The target is the probable endolytic peptidoglycan transglycosylase RlpA from Hymenobacter, possibly one domain of it, and the binder is an antibody Fv with a heavy and a light chain. Every structure here is a computer model, and every ranking of variants derives from interface scores on such models, not from a binding experiment.

Target sequence: MGACVTGRSPAPYTESGIGTYYADKFEGRPTASGTTYRSRQLTAAHKTLPFGTVVRVTNPRNGRSVEVTITDRGPHVKGRIIDLSKEAARRIGIFGQGMAPVELRVVRAAPSR
Starting antibody, heavy then light chain: VH: EVQLLQSGAELVRPGALVKLSCKASGFTINKYIIHWVKQRPEQGLEWFGWIVPIFGFAIYDPKFQGKASITADTSSNTAYLQLSSLTSEDTAVYYCAGNELGTNELPYWGQGTSVTVSS VL: DVLMTQTPLSLPVSLGDQASISCRSSQSLLTYYGENFLEWYLQKPGQSPKLLIYKASNRFSGVPDRFSGSGSGTDFTLKISRVEAEDLGVYYCFQNFRQLDTFGGGTKLEIK

Co-folded model of the target and the binder:
């Protein structure tokens, strides 16, 4: 169904699946976008969303959310939709679990450049 | 030894509801994603959803939202597909297929369950 | 949705011929790391599908080496170097990279 002719954007992108987070060994390594991974930053990897996209990631089990910027690519494993920075994983209560259900919503598109 | 065994054929009336099962043996479904695929008579394969049994959440093709309900019971090592408000469009063979968490390909397929919707 | 278009719809061959089946996706299946998330399945009459090729070019365990997959991005090919009677059936390409998994429409490999 096409967008309504009101000047408002279509519904934001959403996705549900498995979330994981970076292992400690990735601290300081370059990401696919050319940034450096810092576990204390609010960042994530996604298969296809443009670098710079901001997504809200929600843990449906506890209702906690965090906003992260997409800076990296992956994970390329069926069912896994996002790898969170360690700090983002802590904020939504999945740090220490290995993997957990998550829901994504794009809240700000990447800059057009 | 890894096996997905599906429940038997169903002959049902329009408007009815049917629940199909897909029982795993040789592995625990907690370590897998279970997919459901539809094949109408003499037509191609149509993927329409999967479930992650350990977390109990399912993802659907939007065309099947409200038609299909995918669940799993980890204690019985079984995934389920429930189809509601049946019409002739739902007459098909329904396959379950599985991939181990951490992989992408579907090496394990059930034998299929035939559902016939007849007046 | 990612549209998967297979050609030809039917491919008549003689035993021993080479066969070639094409699959085109409406969106790229190539990851940042250079992997293509495209699979090939064979469904023989009355049977469930069987996995042949994953990640565009890797043969699954037990698949004869006369099967080979190639291609990248949006264009993919399955080749059978010498068709045998056991190879007859319907071949499907399948993408599992994008948000929703999708099958191609199928290609029937049959004897002339």
């Amino acid at each position: 169904m096409g967008a309504c002719v009101t000047g408002r954007s279509p519904a934001p992108y959403t996705e549900s699946g498995i979330g994981t987070y970076y292992a400690d060994k990735f601290e300081g390594r370059p990401t696919a976008s050319g940034t450096t991974y810092r576990s204390r930053q609010l960042t994530a990897a996604h298969k296809t969303l443009p670098f710079g996209t901001v997504v809200r990631v929600t843990n449906p089990r506890n209702g906690r959310s965090v906003e992260v910027t997409i800076t990296d690519r992956g994970p390329h494993v069926k069912g896994r939709i996002i790898d969170l920075s360690k700090e983002a994983a802590r904020r939504i209560g999945i740090f220490g679990q290995g993997m957990a259900p998550v829901e994504l919503r794009v809240v700000r598109a990447a800059p057009s450049r | 030894e890894v096996q997905l065994l599906q429940s038997g054929a169903e002959l049902v009336r329009p408007g009815a509801l049917v629940k199909l099962s897909c029982k795993a043996s040789g592995f625990t479904i907690n370590k897998y994603i279970i997919h459901w695929v539809k094949q109408r008579p003499e037509q191609g394969l149509e993927w329409f959803g999967w479930i992650v049994p350990i977390f109990g959440f399912a993802i659907y093709d939007p065309k099947f939202q409200g038609k299909a309900s995918i669940t799993a019971d980890t204690s019985s090592n079984t995934a389920y597909l429930q189809l509601s408000s049946l019409t002739s469009e739902d007459t098909a063979v329904y396959y379950c297929a599985g991939n181990e968490l951490g992989t992408n390909e579907l090496p394990y397929w059930g034998q299929g369950t035939s559902v016939t919707v007849s007046s | 949705d990612v549209l998967m278009t297979q050609t030809p719809l039917s491919l008549p061959v003689s035993l021993g011929d080479q066969a070639s089946i094409s699959c085109r996706s409406s969106q790229s299946l190539l990851t940042y790391y250079g992997e293509n998330f495209l699979e090939w399945y064979l469904q023989k009459p009355g049977q469930s599908p069987k996995l042949l090729i994953y990640k565009a070019s890797n043969r699954f365990s037990g698949v004869p080496d006369r099967f080979s997959g190639s291609g990248s991005g949006t264009d993919f090919t399955l080749k059978i170097s010498r068709v045998e009677a056991e190879d007859l059936g319907v071949y499907y390409c399948f993408q599992n990279f994008r948000q929703l998994d999708t099958f191609g429409g199928g290609t029937k490999l049959e004897i002339k």

Residues are numbered sequentially along each chain. The site poses a mixed chemical problem. One part of the target is greasy and uncharged: I18, M99, A100 and P101, beside the small strand residues S16 and G17. Another part is polar and basic, with K47, K78, R73 and H76. A binder has to bury the first while giving the second suitable partners. In the starting antibody, heavy F55 and F57 cover the greasy part, while heavy N104 and several light-chain residues surround K78 and H76. This antibody is the first parent sequence.

## Variant 1

The mutations are heavy F to V at position 55, heavy N to D at position 104, light F to V at position 37 and light R to I at position 98. Set against the parent sequence, the variant is predicted to be an inferior binder, so the parent stays. Heavy V55 still covers I18, M99, A100 and P101. The losses lie elsewhere: N104 packed against V77 and K78 and hydrogen-bonded to the K78 backbone, but D104 makes only marginal contact there. Light V37 no longer touches H76, perhaps because valine is smaller than phenylalanine.

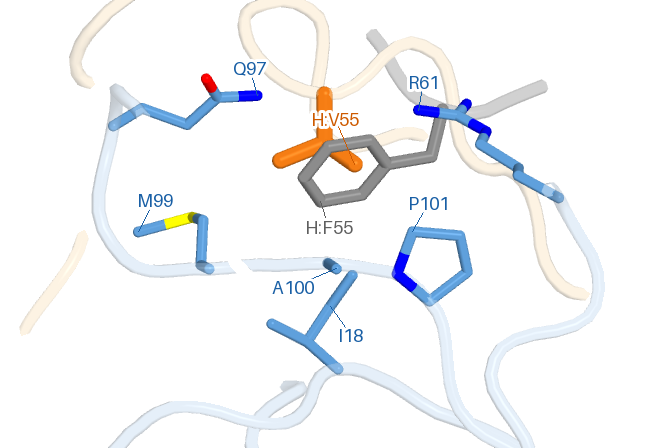
Heavy F55V beside target residues I18, R61, Q97, M99, A100 and P101, with the old side chain gray, the new one orange and the target blue. The close-ups each come from a single predicted structure, whose polar contacts are dashed; the text follows the consensus of the predictions, so the two can differ.

## Variant 2

The mutations are heavy W to T at position 50, heavy F to E at position 55, heavy N to W at position 99 and light Q to F at position 99. With them, the modelled interface becomes weaker, and the parent sequence is kept. The antibody shifts on the target. Heavy T50 loses W50's contact with G79, and E55 gives up I18, A100 and P101, keeping M99 and adding Q97. Heavy W99 now packs on K78 and light F99 on E15 and S16, yet these gains do not compensate. A likely factor is that a charged glutamate suits a greasy patch poorly.

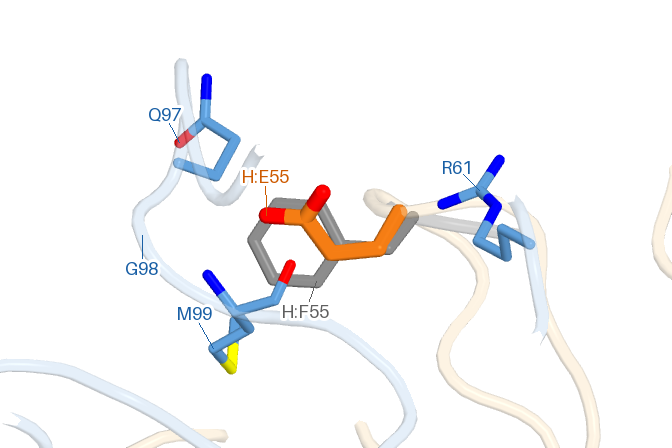
Heavy F55E near target residues R61, Q97, G98 and M99, with the old binder laid onto the new pose.

## Variant 3

The mutations are heavy L to I at position 101, heavy T to F at position 103, heavy N to V at position 104 and light Y to A at position 33. When you put them in, predicted affinity falls by a large margin, so the parent remains. The model does not settle on a reliable placement, so there are no new contacts to compare. In the parent, heavy N104 and light Y33 hydrogen-bond to the backbones of K78 and R73. Valine and alanine side chains cannot form such bonds, which may contribute.

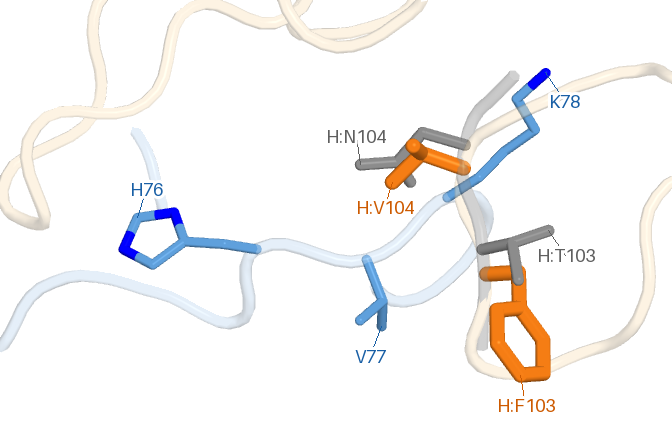
Heavy N104V and T103F near target residues H76, V77 and K78.

## Variant 4

The mutations are heavy T to G at position 103, light Y to G at position 32, light N to S at position 96 and light Q to N at position 99. Together they likely make a much looser binder than the parent sequence, which is retained. Again the predicted placement is too uncertain to read contacts from. What is at stake is Y32's packing on A32 and R73 of the target, and N96's contact with K78. Glycine at 32 has no side chain to replace the tyrosine, a plausible part of the loss, though the four mutations cannot be separated.

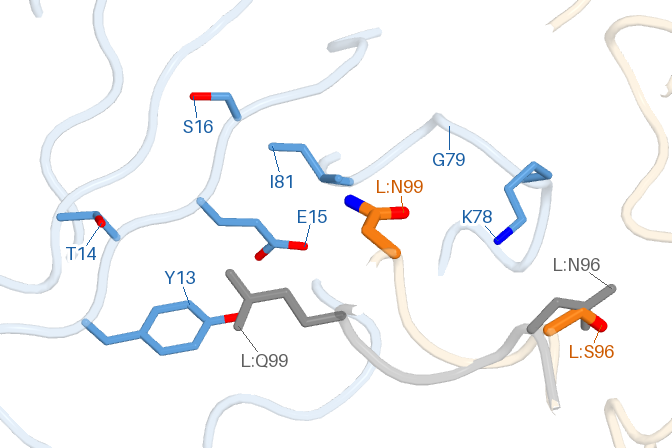
Light Q99N and N96S, laid onto the earlier pose, near target residues Y13, T14, E15, S16, K78, G79 and I81.

## Variant 5

The mutations are heavy N to S at position 104 and light Y to W at position 33. Versus the parent sequence, this pair is predicted to bind worse, and it is dropped. Heavy S104 keeps only a backbone hydrogen bond to K78, losing the packing on V77 and K78. Light W33 still packs on H76 but no longer bonds to the R73 backbone. Tryptophan keeps the aromatic ring but lacks tyrosine's hydroxyl, which may matter here. Light F97 gains H76, evidently too little to offset this.

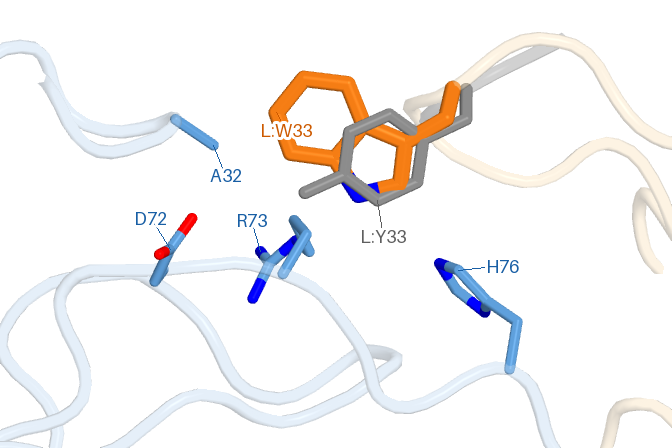
Light Y33W near target residues A32, D72, R73 and H76.

## Variant 6

The mutations are heavy F to L at position 57, heavy N to T at position 104, light T to E at position 31 and light F to L at position 97. Set against the parent sequence, the variant comes out as far inferior in the predictions, and the parent stands. No dependable pose emerges, so the contacts cannot say which mutation does the damage. In the parent, these residues touch G17, I18 and P101 (F57), V77 and K78 (N104), H76 (T31) and K47 (F97).

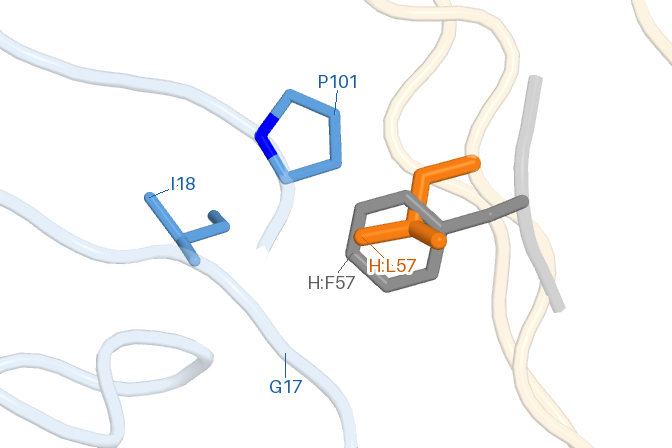
Heavy F57L near target residues G17, I18 and P101.

## Variant 7

The only mutation is heavy F to L at position 57. With it, the interface is predicted to become stronger, and this variant is the new parent sequence. Because the mutation stands alone, the gain belongs to it. The contacts are less obvious: L57 keeps G17 but gives up I18 and P101, while light F97 gains H76 and light R98 gains T48. Perhaps a smaller side chain lets the rest of the antibody settle better.

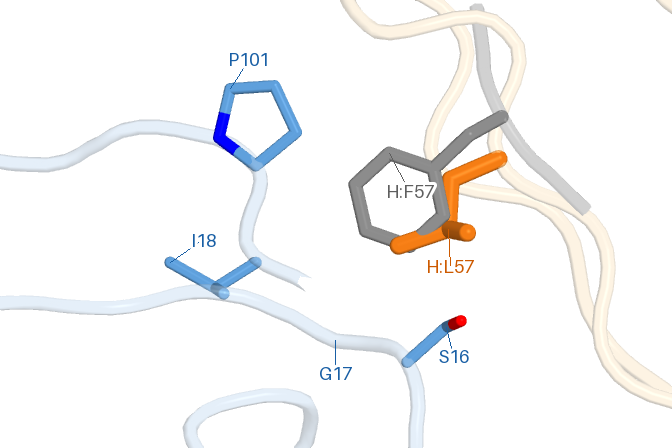
Heavy F57L near target residues S16, G17, I18 and P101.

## Variant 8

The mutations are light Y to G at position 32 and light Q to N at position 99. When you put them into the new parent, predicted affinity falls, so they are not carried forward. Light N99 keeps the side-chain hydrogen bond to the S16 backbone that Q99 makes. Light G32, however, loses all steady contact with A32 and R73. The missing tyrosine is therefore the likelier cause, though the pair is not tested apart.

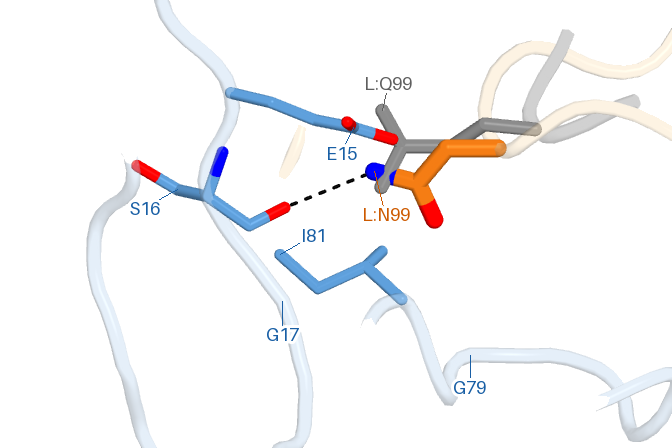
Light Q99N near target residues E15, S16, G17, G79 and I81.

## Variant 9

The mutations are heavy F to L at position 55, heavy L to F at position 57, heavy N to Q at position 99 and light Y to R at position 32. They likely make a looser binder than the parent sequence, which is kept. The contacts do not explain this: L55 holds the greasy patch, F57 adds S16 and P101, Q99 gains K78, and R32 still packs on A32 and R73. One possible cost is the positive charge of R32 beside the target's own R73.

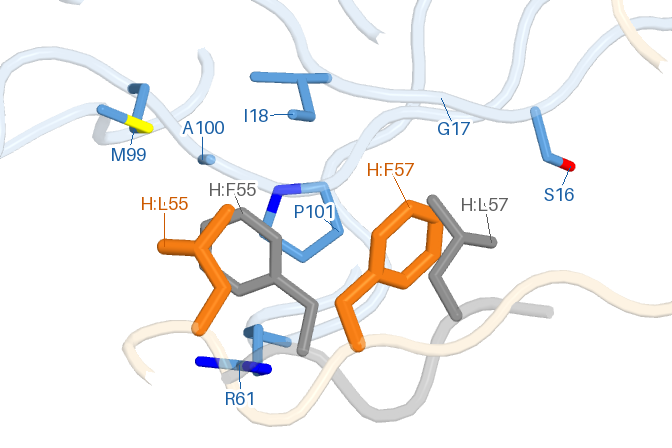
Heavy F55L and L57F near target residues S16, G17, I18, R61, M99, A100 and P101.

## Variant 10

The mutations are heavy V to A at position 52 and heavy F to L at position 55. Versus the parent sequence, the pair is predicted to bind better, and both mutations are carried forward. Heavy A52 only grazes I18, where V52 packed, but W50 now packs there. L55 keeps I18, M99, A100 and P101, while I54 reaches Q97 and L57 reaches P101. The smaller residues may allow closer packing by their neighbors, but the two contributions remain unseparated.

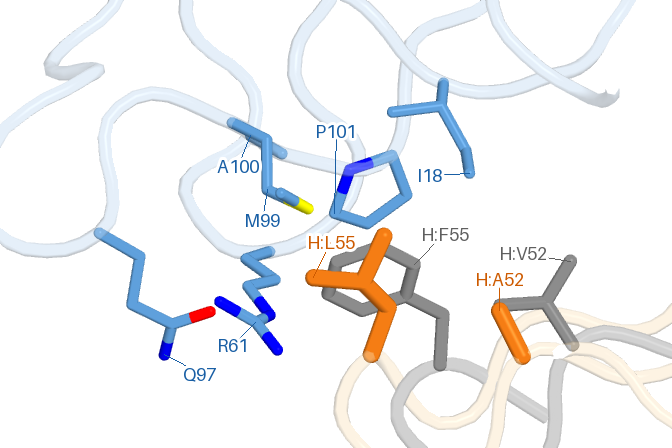
Heavy F55L and V52A near target residues I18, R61, Q97, M99, A100 and P101.

## Variant 11

The mutations are heavy I to L at position 33, light F to L at position 37, light N to S at position 96 and light R to I at position 98. Set against the parent sequence, the variant is predicted to be superior and becomes the new parent. Heavy L33 still packs on K78 and light L37 on H76. Light S96 now packs on K78 and hydrogen-bonds to it, while I98 loses T48. The salt bridge to K78 passes from light D101 to light E39. Better polar pairing with the lysine is a reasonable explanation, with credit shared among all four.

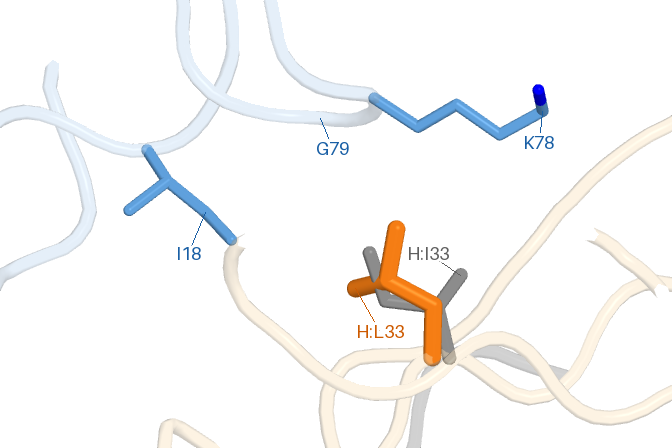
Heavy I33L near target residues I18, K78 and G79.

## Variant 12

The only mutation is heavy W to L at position 50. With it, the modelled interface becomes weaker, and W50 stays. This loss belongs to the one mutation. W50 packs on I18 and G79; L50 holds neither steadily, probably because it is smaller. The K78 salt bridge also returns from light E39 to D101, without rescuing the prediction.

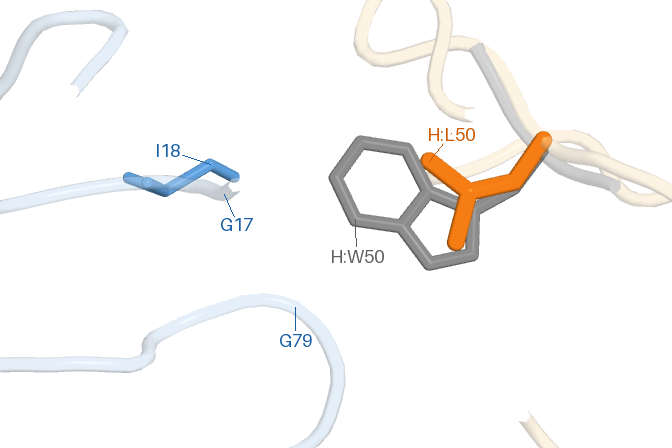
Heavy W50L near target residues G17, I18 and G79.

## Variant 13

The mutations are heavy L to I at position 33, heavy L to K at position 55, heavy G to S at position 102 and light Y to T at position 32. When you put them in, predicted affinity drops steeply, and the parent is unchanged. The pose is unreliable, so only the parent's contacts can guide us. L55 sits on I18, M99, A100 and P101, where a charged lysine is expected to fit badly. Light T32 is also much smaller than the tyrosine that covers A32 and R73.

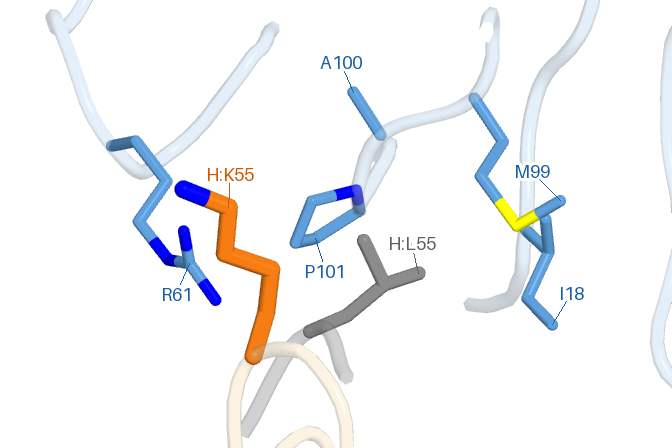
Heavy L55K, laid onto the earlier pose, near target residues I18, R61, M99, A100 and P101.

## Variant 14

The mutations are heavy L to V at position 57, light L to V at position 37, light E to L at position 39 and light S to G at position 96. They likely make a far looser binder than the parent sequence, so none is kept. Heavy V57 loses G17, light V37 loses H76, and L39 cannot form E39's salt bridge with K78. Light D101 takes up that salt bridge, but G96 retains only a backbone hydrogen bond to the lysine. Losing polar and packing contacts together plausibly explains the size of the drop.

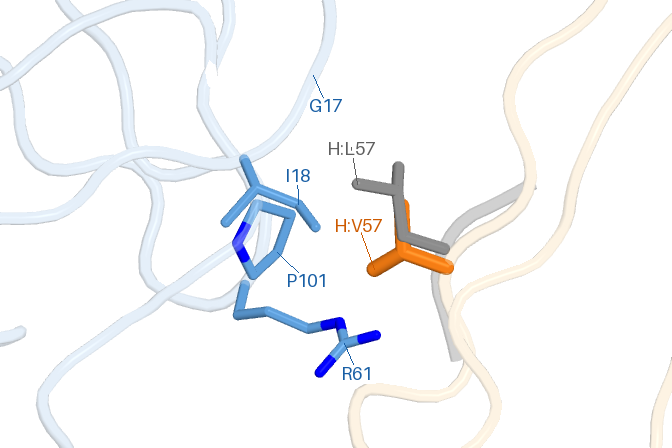
Heavy L57V near target residues G17, I18, R61 and P101.

## Variant 15

The mutations are heavy G to Y at position 102 and light F to L at position 97. Versus the parent sequence, the pair is predicted to bind worse, and it is set aside. Light L97 still packs on K47 and H76, and heavy Y102 adds only marginal contact with V77 and R80. The K78 salt bridge moves from light E39 to D101. These contacts do not clearly account for the loss; replacing an aromatic ring beside basic residues may be part of it.

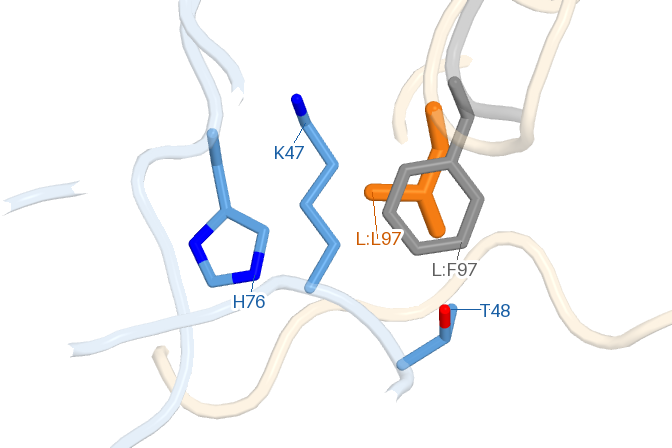
Light F97L near target residues K47, T48 and H76.

## The best design

The best design overall is variant 11, predicted to bind far better than the starting antibody. It carries heavy I33L, V52A, F55L and F57L with light F37L, N96S and R98I.

Final antibody, heavy then light chain: VH: EVQLLQSGAELVRPGALVKLSCKASGFTINKYLIHWVKQRPEQGLEWFGWIAPILGLAIYDPKFQGKASITADTSSNTAYLQLSSLTSEDTAVYYCAGNELGTNELPYWGQGTSVTVSS VL: DVLMTQTPLSLPVSLGDQASISCRSSQSLLTYYGENLLEWYLQKPGQSPKLLIYKASNRFSGVPDRFSGSGSGTDFTLKISRVEAEDLGVYYCFQSFIQLDTFGGGTKLEIK

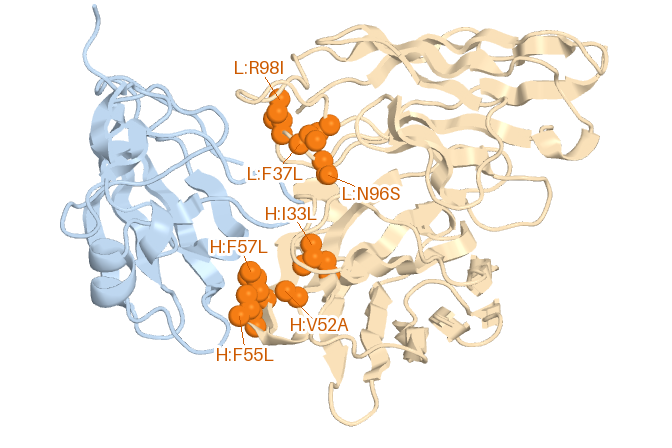
The whole final complex, with the target pale blue, the antibody pale orange and the side chains that differ from the start shown as orange spheres.

## What this site asks of a binder

On the greasy side, the predictions favor uncharged, medium-sized side chains at heavy 55 and 57. Leucine at 57 improves the prediction by itself; leucine at 55 appears in both a losing and a winning set, so its own effect is less certain. Glutamate and lysine at 55 appear only in losing sets. Heavy 50 favors tryptophan, whose replacement by leucine alone is harmful.

Around K78, the predictions favor polar or acidic partners: asparagine at heavy 104, serine at light 96 and glutamate at light 39. Every replacement tried at 104 loses, though always in company. Serine at 96 also appears in one losing set, so its benefit may depend on its surroundings.

Near H76, R73 and K47, the predictions favor keeping tyrosine at light 32 and 33 and phenylalanine at light 97, with leucine acceptable at light 37. Avoid stripping light 32 to glycine, placing charge on the greasy patch, or trading away the contacts with K78. Most of these lessons come from combined mutations, so single changes are the natural next test.